Side-chain swaps in a nanobody against FlgN

The target is the flagellar protein FlgN from Myxococcota: MNAEELVRTMRAALESEREAIRRLDREGVTQAAATKEQILTRVHDAPASERPALVAALSDLKIELRQNLLLLAHARDYLREAIELCHPSGRGRLEAKV

The starting binder is a nanobody: QVQLVESGGGSVQPGGSLRLSCVVSGYLFDYYSVGWFRQVPGKGLEWVSGINRILGLTYYADSVKGRFTISQDNAKNTVYLQMNSLKPEDTAMYYCAANFVTVPFNPDRAYWGKGTQVTVSS

The site is a largely helical surface of FlgN that mixes hydrophobic and charged side chains. Residues are numbered sequentially along each chain, without an antibody numbering scheme. All structures and changes in binding here are computed, and none is confirmed by measurement. Each trial alters the best design so far and is compared with it. The starting nanobody cannot be placed on the target with confidence.

Trial 1. What is the predicted impact of L55F in CDR2 and P104V in CDR3 on binding strength? Result: it is essentially unaffected. The binder's new Phe55 rests against target Arg66 and Leu69, while its Val104 finds no lasting partner. The aromatic ring has somewhere to sit, but the pair brings no clear advantage, so the starting design stays.

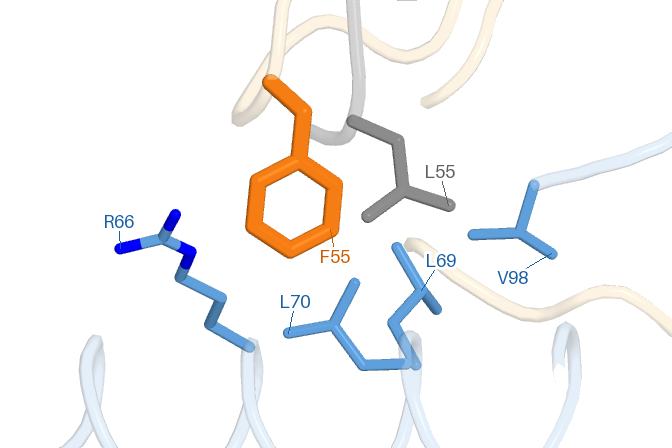
L55F near target Arg66, Leu69 and Leu70, with the old side chain gray, the new one orange and target residues blue. In every panel, a dashed line is a polar contact in that particular model; some don't hold up in repeat predictions, and the text doesn't count them.

Trial 2. Up, down or flat: where does predicted binding go with D30N in CDR1 and R109G in CDR3? Result: down. Each swap removes a charge from the binder, but neither design has a reliable placement, so contacts cannot explain the drop. Both swaps are discarded.

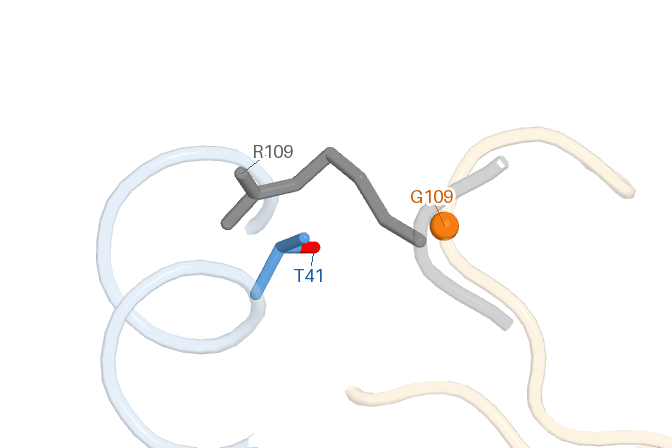
R109G near target Thr41, with the old binder laid onto the new pose.

Trial 3. With I54L in CDR2 and V103L in CDR3, would the binder lose grip? Result: no, its grip is predicted to tighten. The binder now has a defined position. Its Leu54 lies against target Lys62, Leu65, Arg66 and Leu69, with a backbone hydrogen bond to Arg66. Its Leu103 covers target Ala33, Lys36, Glu37 and Leu40. Leucine branches farther from the backbone than isoleucine or valine, which may help it reach the target's leucines and the greasy stems of its charged residues. The two swaps share the credit and are carried forward.

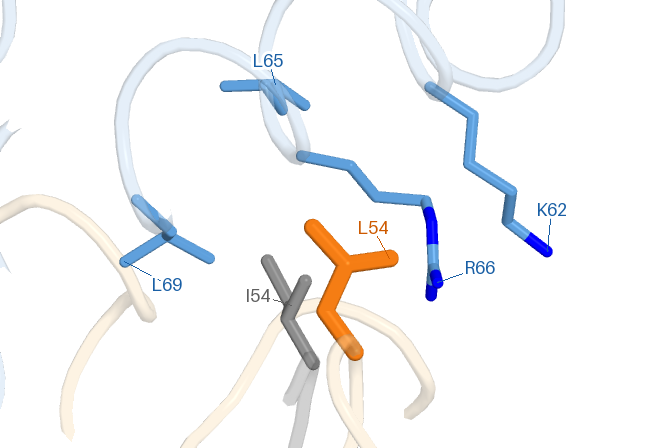
I54L with target Lys62, Leu65, Arg66 and Leu69.

Trial 4. How do the CDR3 swaps F100M and Y111T affect predicted binding strength? Result: it stays about the same. Binder Phe100 contacts target Leu40 and Leu65; the flexible methionine keeps Leu40 and meets Glu37 and Thr41 as the binder shifts. Binder Tyr111 only grazes target His44, so threonine has little to lose. The exchanges appear to balance, and neither swap is kept.

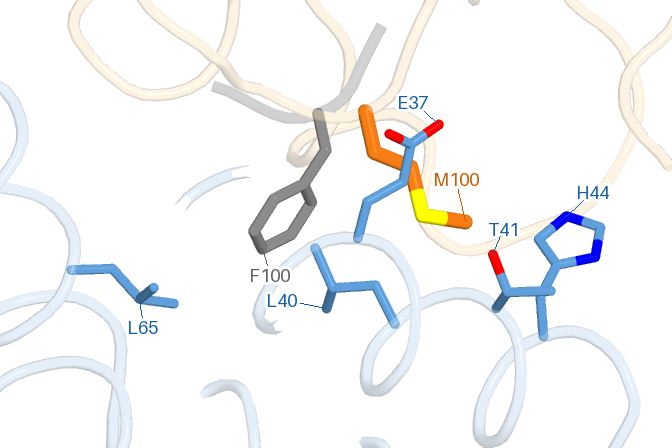
F100M with target Glu37, Leu40, Thr41 and Leu65.

Trial 5. Does T102K in CDR3 send predicted binding up, down or nowhere? Result: far down. Binder Thr102 hydrogen-bonds to target Lys36 through both backbone and side chain, and touches Leu69. With lysine there, the binder has no dependable placement. A likely reason is that a long, positive side chain replaces a compact hydrogen-bonding one beside another positive charge. Thr102 stays.

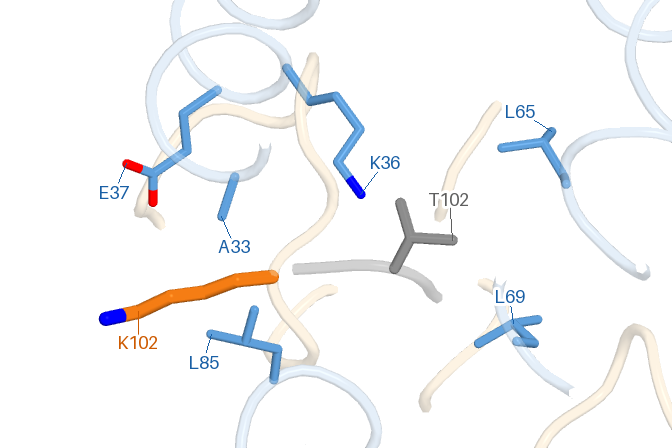
T102K near target Lys36 and Leu69, with the variant laid onto the earlier design's pose.

Trial 6. Would Y27R in CDR1 loosen the binder's hold? Result: no, its modelled hold is about the same. Binder Tyr27 hydrogen-bonds to the backbone of target Val43 and lies against Val43, Arg51 and Val55. In a shifted pose, arginine bonds to target His44 instead, but brings its charge close to Arg51. New bonds, including a salt bridge from binder Asp30 to target Lys62, may offset that repulsion. Tyr27 is retained.

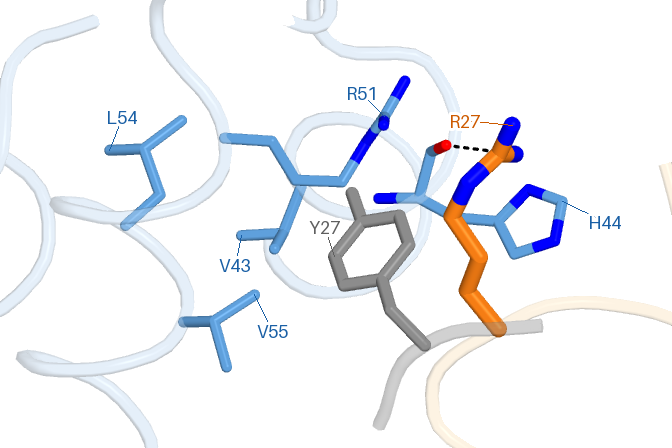
Y27R with target Val43, His44, Arg51 and Val55.

Trial 7. What do Y31D in CDR1 and Y59T in CDR2 do to predicted binding strength? Result: it decreases. Binder Tyr31 nestles against target Leu58, Lys62 and Leu65 and hydrogen-bonds to the backbones of Leu58 and Ser59, whereas binder Tyr59 merely brushes target His87. The variant's placement is uncertain. A short, charged aspartate facing leucines is the likelier culprit, though the pair cannot be separated. Both are dropped.

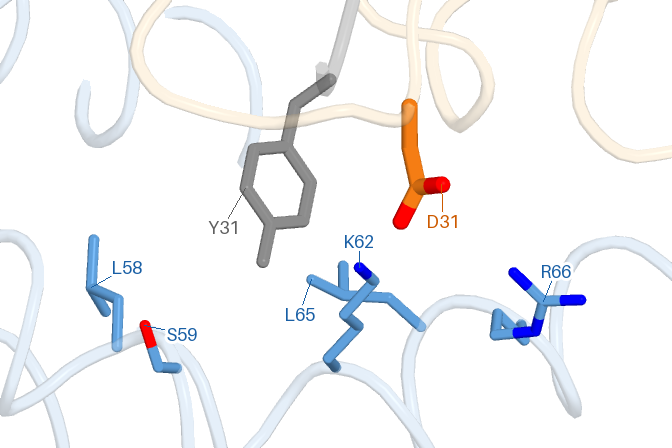
Y31D near target Leu58, Ser59, Lys62 and Leu65.

Trial 8. Up, down or flat: how does predicted binding respond to Y31R in CDR1 with L55A in CDR2? Result: down. Again the binder cannot be reliably placed. Arginine would put a positive charge beside target Lys62, and alanine is probably too short to preserve binder Leu55's contacts with target Arg66, Leu69 and Leu70. Either could be responsible, and neither is kept.

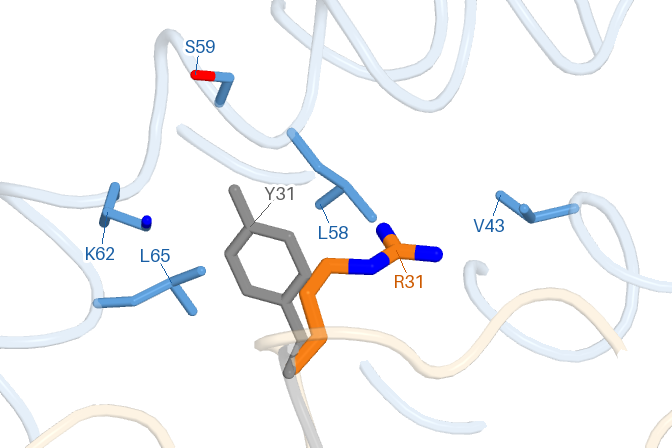
Y31R near target Leu58, Lys62 and Leu65, with the variant laid onto the earlier design's pose.

Trial 9. Would the CDR3 swaps T102R and P107K cost the binder grip? Result: yes, its grip is predicted to loosen greatly. The variant has no settled position. As in trial 5, a long positive residue replaces binder Thr102 beside target Lys36, suggesting the same mismatch. Losing the rigid binder Pro107, which touches target Ala96, may contribute. Both are rejected.

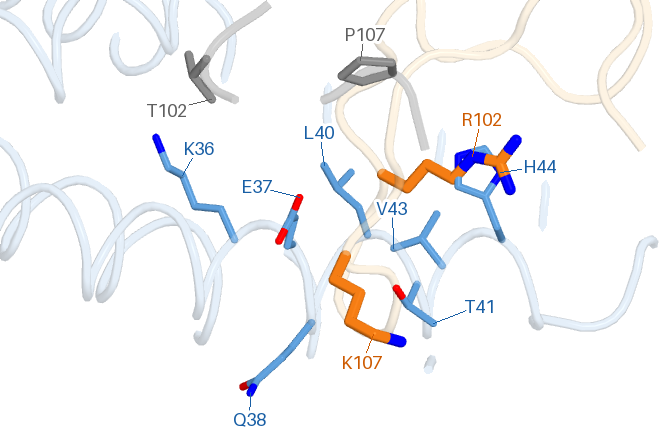
T102R and P107K with target Lys36, Glu37, Leu40 and His44, the variant laid onto the earlier design's pose.

Trial 10. What is the impact of Y31L in CDR1 on computed binding strength? Result: it is roughly unchanged. Leucine gives up the tyrosine's hydrogen bonds but still touches target Leu58, Lys62 and Leu65. The binder shifts, and its Asp30 forms a salt bridge to Lys62. Hydrophobic bulk thus seems more important at position 31 than the hydroxyl. With no gain, Tyr31 stays.

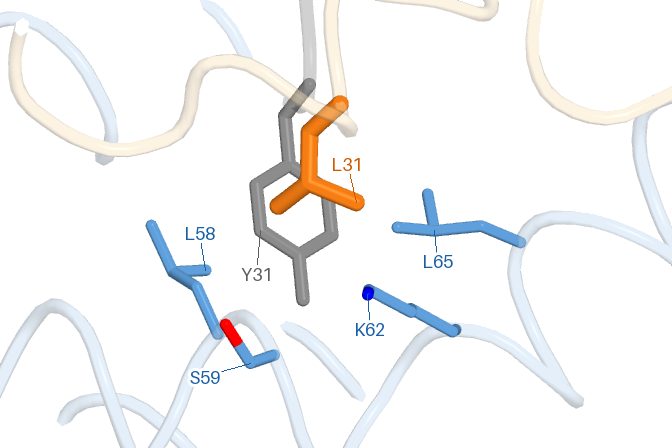
Y31L with target Leu58, Ser59, Lys62 and Leu65.

Trial 11. Do the CDR3 swaps L103N and F105P move predicted binding up, down or not at all? Result: up. Binder Asn103 keeps only target Ala33 from the leucine's patch, and Pro105 meets target Leu85 where the phenylalanine met Leu94. As the binder shifts, its Val2 and Leu28 reach target His44, although Leu28 leaves Val55 and Leu58. Proline may stiffen the loop helpfully, but the local contacts do not explain the gain. Both swaps go forward.

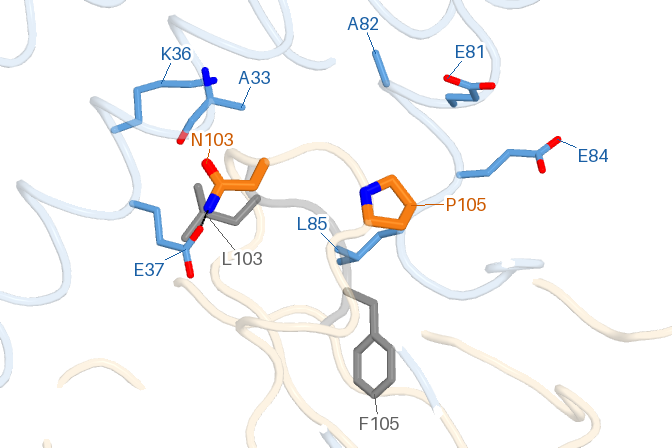
L103N and F105P with target Ala33, Lys36, Glu37 and Leu85.

Trial 12. If P104V is made in CDR3, does the binder lose grip? Result: no, its predicted grip tightens. Binder Pro104 only skims target Val29, Ala33 and Leu85, and valine has no steady contact. The benefit is probably indirect, with a freer backbone letting the loop resettle: binder Val101 gains target Leu40, and Asn103 hydrogen-bonds to the backbone of target Leu69. This swap brought no gain alongside L55F in trial 1, so context appears to matter. It is now kept.

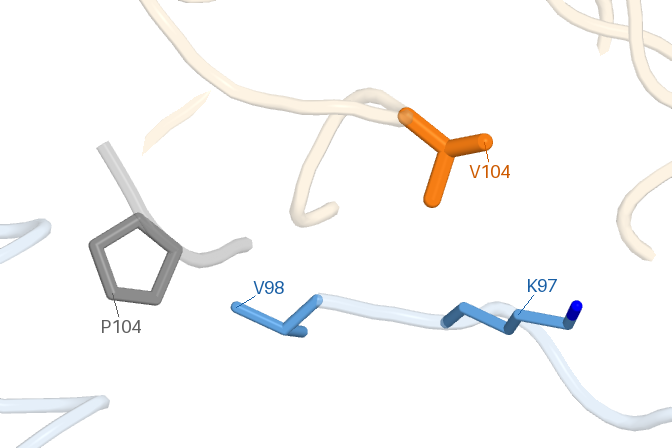
P104V with target Lys97 and Val98, the old binder laid onto the new pose.

Trial 13. How does predicted binding strength change with Y31F in CDR1 and R53I in CDR2? Result: it decreases. Binder Phe31 touches the same three target residues as the tyrosine, and position 53 makes no stable contact either way, so local contacts offer no explanation. The binder does shift, forming contacts elsewhere but losing the two gained in trial 12. The pair is set aside.

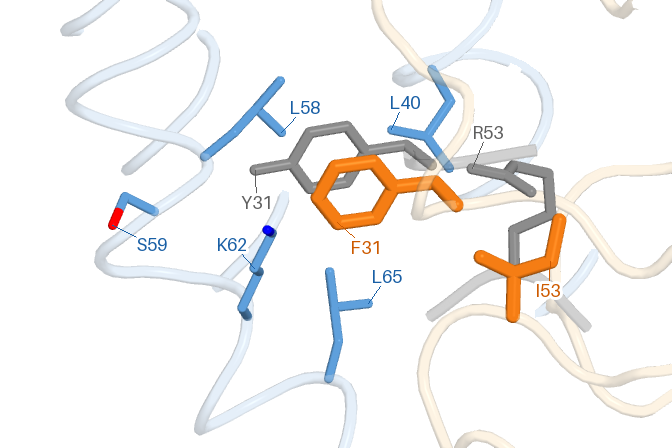
Y31F and R53I with target Leu58, Lys62 and Leu65.

Trial 14. Up, down or flat: what happens to predicted binding with N103V and R109Y in CDR3? Result: down. Binder Val103 trades the asparagine's hydrogen bond to target Leu69 for contact with Leu72. Binder Arg109 lies along target Ala34 and forms a salt bridge with Glu37, whereas the neutral tyrosine makes no lasting contact. Losing that charge pair plausibly hurts, though the valine may share the blame. Neither is kept.

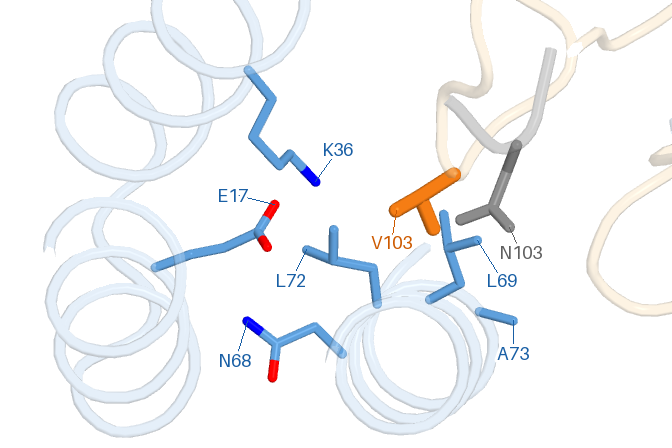
N103V with target Leu69, Leu72 and Ala73.

Trial 15. Would L28F and Y31D in CDR1 weaken the binder's hold? Result: yes, the modelled hold is far weaker. The binder can no longer be positioned with confidence. Its Leu28 fits against target Val43 and His44, where a rigid ring may be too bulky, and aspartate again replaces Tyr31 at a hydrophobic patch. Their separate effects are unknown, and both are discarded.

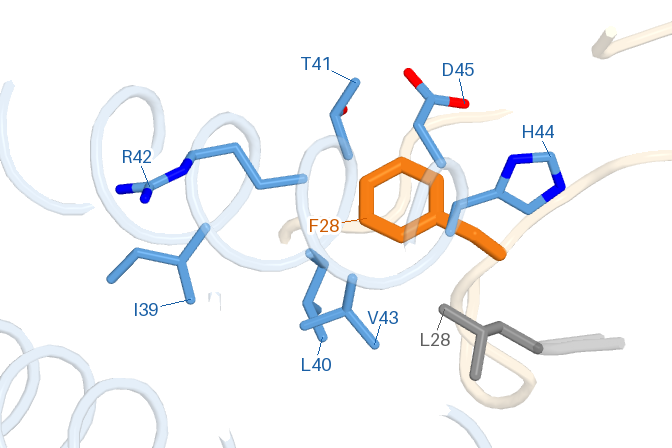
L28F near target Val43 and His44, with the variant laid onto the earlier design's pose.

Trial 16. What is the predicted impact of R53I in CDR2 and N103L in CDR3? Result: binding strength increases greatly. Binder Leu103 gives up the asparagine's hydrogen bond and spreads across target Leu69, Leu72, Ala73 and Arg76, a different patch from the one it covered in trial 3. Binder Gln1 and Ser25 also gain hydrogen bonds, to target Asp45 and His44 respectively, while binder Leu54 loses its bond to target Arg66. Ile53 makes no steady contact, so the leucine's broad hydrophobic fit is the more evident explanation, though it is not tested alone. Both are carried forward.

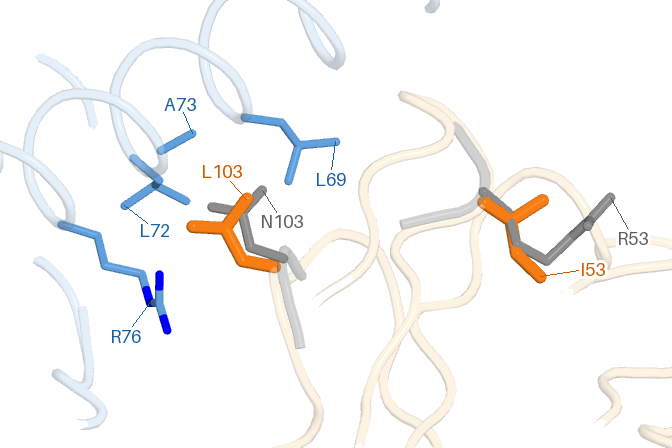
N103L and R53I with target Leu69, Leu72, Ala73 and Arg76.

Trial 17. Is predicted binding up, down or flat with Y31R in CDR1 and N52K in CDR2? Result: far down. The variant lacks a reliable placement. Arginine removes the binder's ring from target Leu58, Lys62 and Leu65, and lysine replaces binder Asn52, which lightly touches target Leu69. Two added positive charges probably suit a helix bearing Lys62 and Arg66 poorly. Both are rejected.

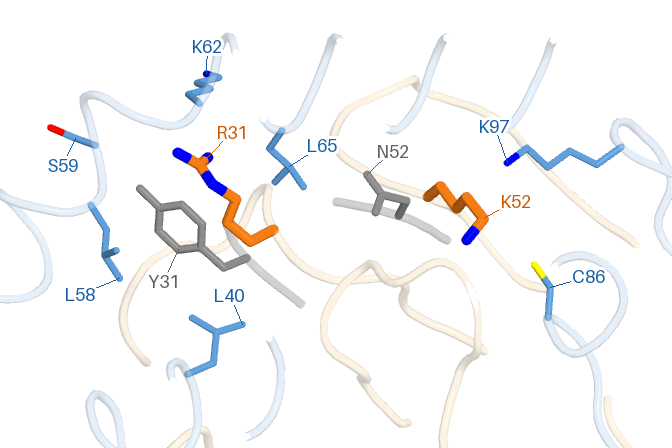
Y31R and N52K with target Leu58, Lys62 and Leu65.

The overall best design comes from trial 16. It carries R53I, I54L, V103L, P104V and F105P, has a confidently modelled interface, and is predicted to bind far better than the start.

Its sequence is: QVQLVESGGGSVQPGGSLRLSCVVSGYLFDYYSVGWFRQVPGKGLEWVSGINILLGLTYYADSVKGRFTISQDNAKNTVYLQMNSLKPEDTAMYYCAANFVTLVPNPDRAYWGKGTQVTVSS

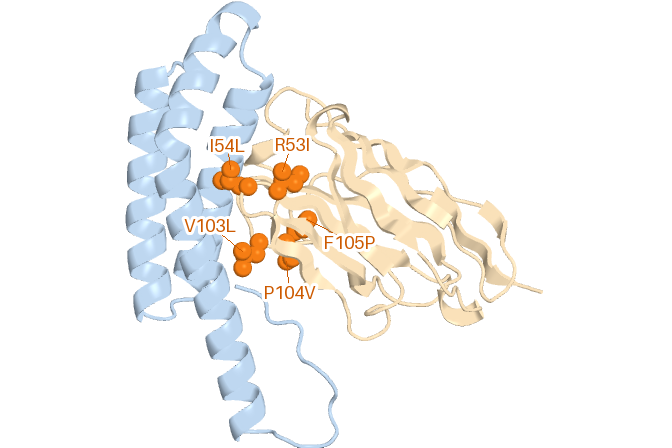
The final complex, with the target pale blue, the binder pale orange and side chains that differ from the start as orange spheres.

What does this target want from a binder? The predictions favor hydrophobic side chains along the target helix from Leu58 to Arg76, supplied by binder Tyr31, Leu54, Leu55 and Leu103. Leucine does about as well as tyrosine at position 31. On the other helix, binder Phe100 and Val101 cover target Leu40, while binder Tyr27 and Leu28 cover target Val43 and His44.

The favored design adds complementary charges, pairing binder Asp30 with target Lys62 and binder Arg109 with target Glu37. Valine at binder position 104 and proline at 105 may help by shaping CDR3.

The predictions argue against long positive side chains at binder position 102, where threonine is retained. They also disfavor either charge at position 31 and the loss of Arg109, although those swaps are only tried alongside others.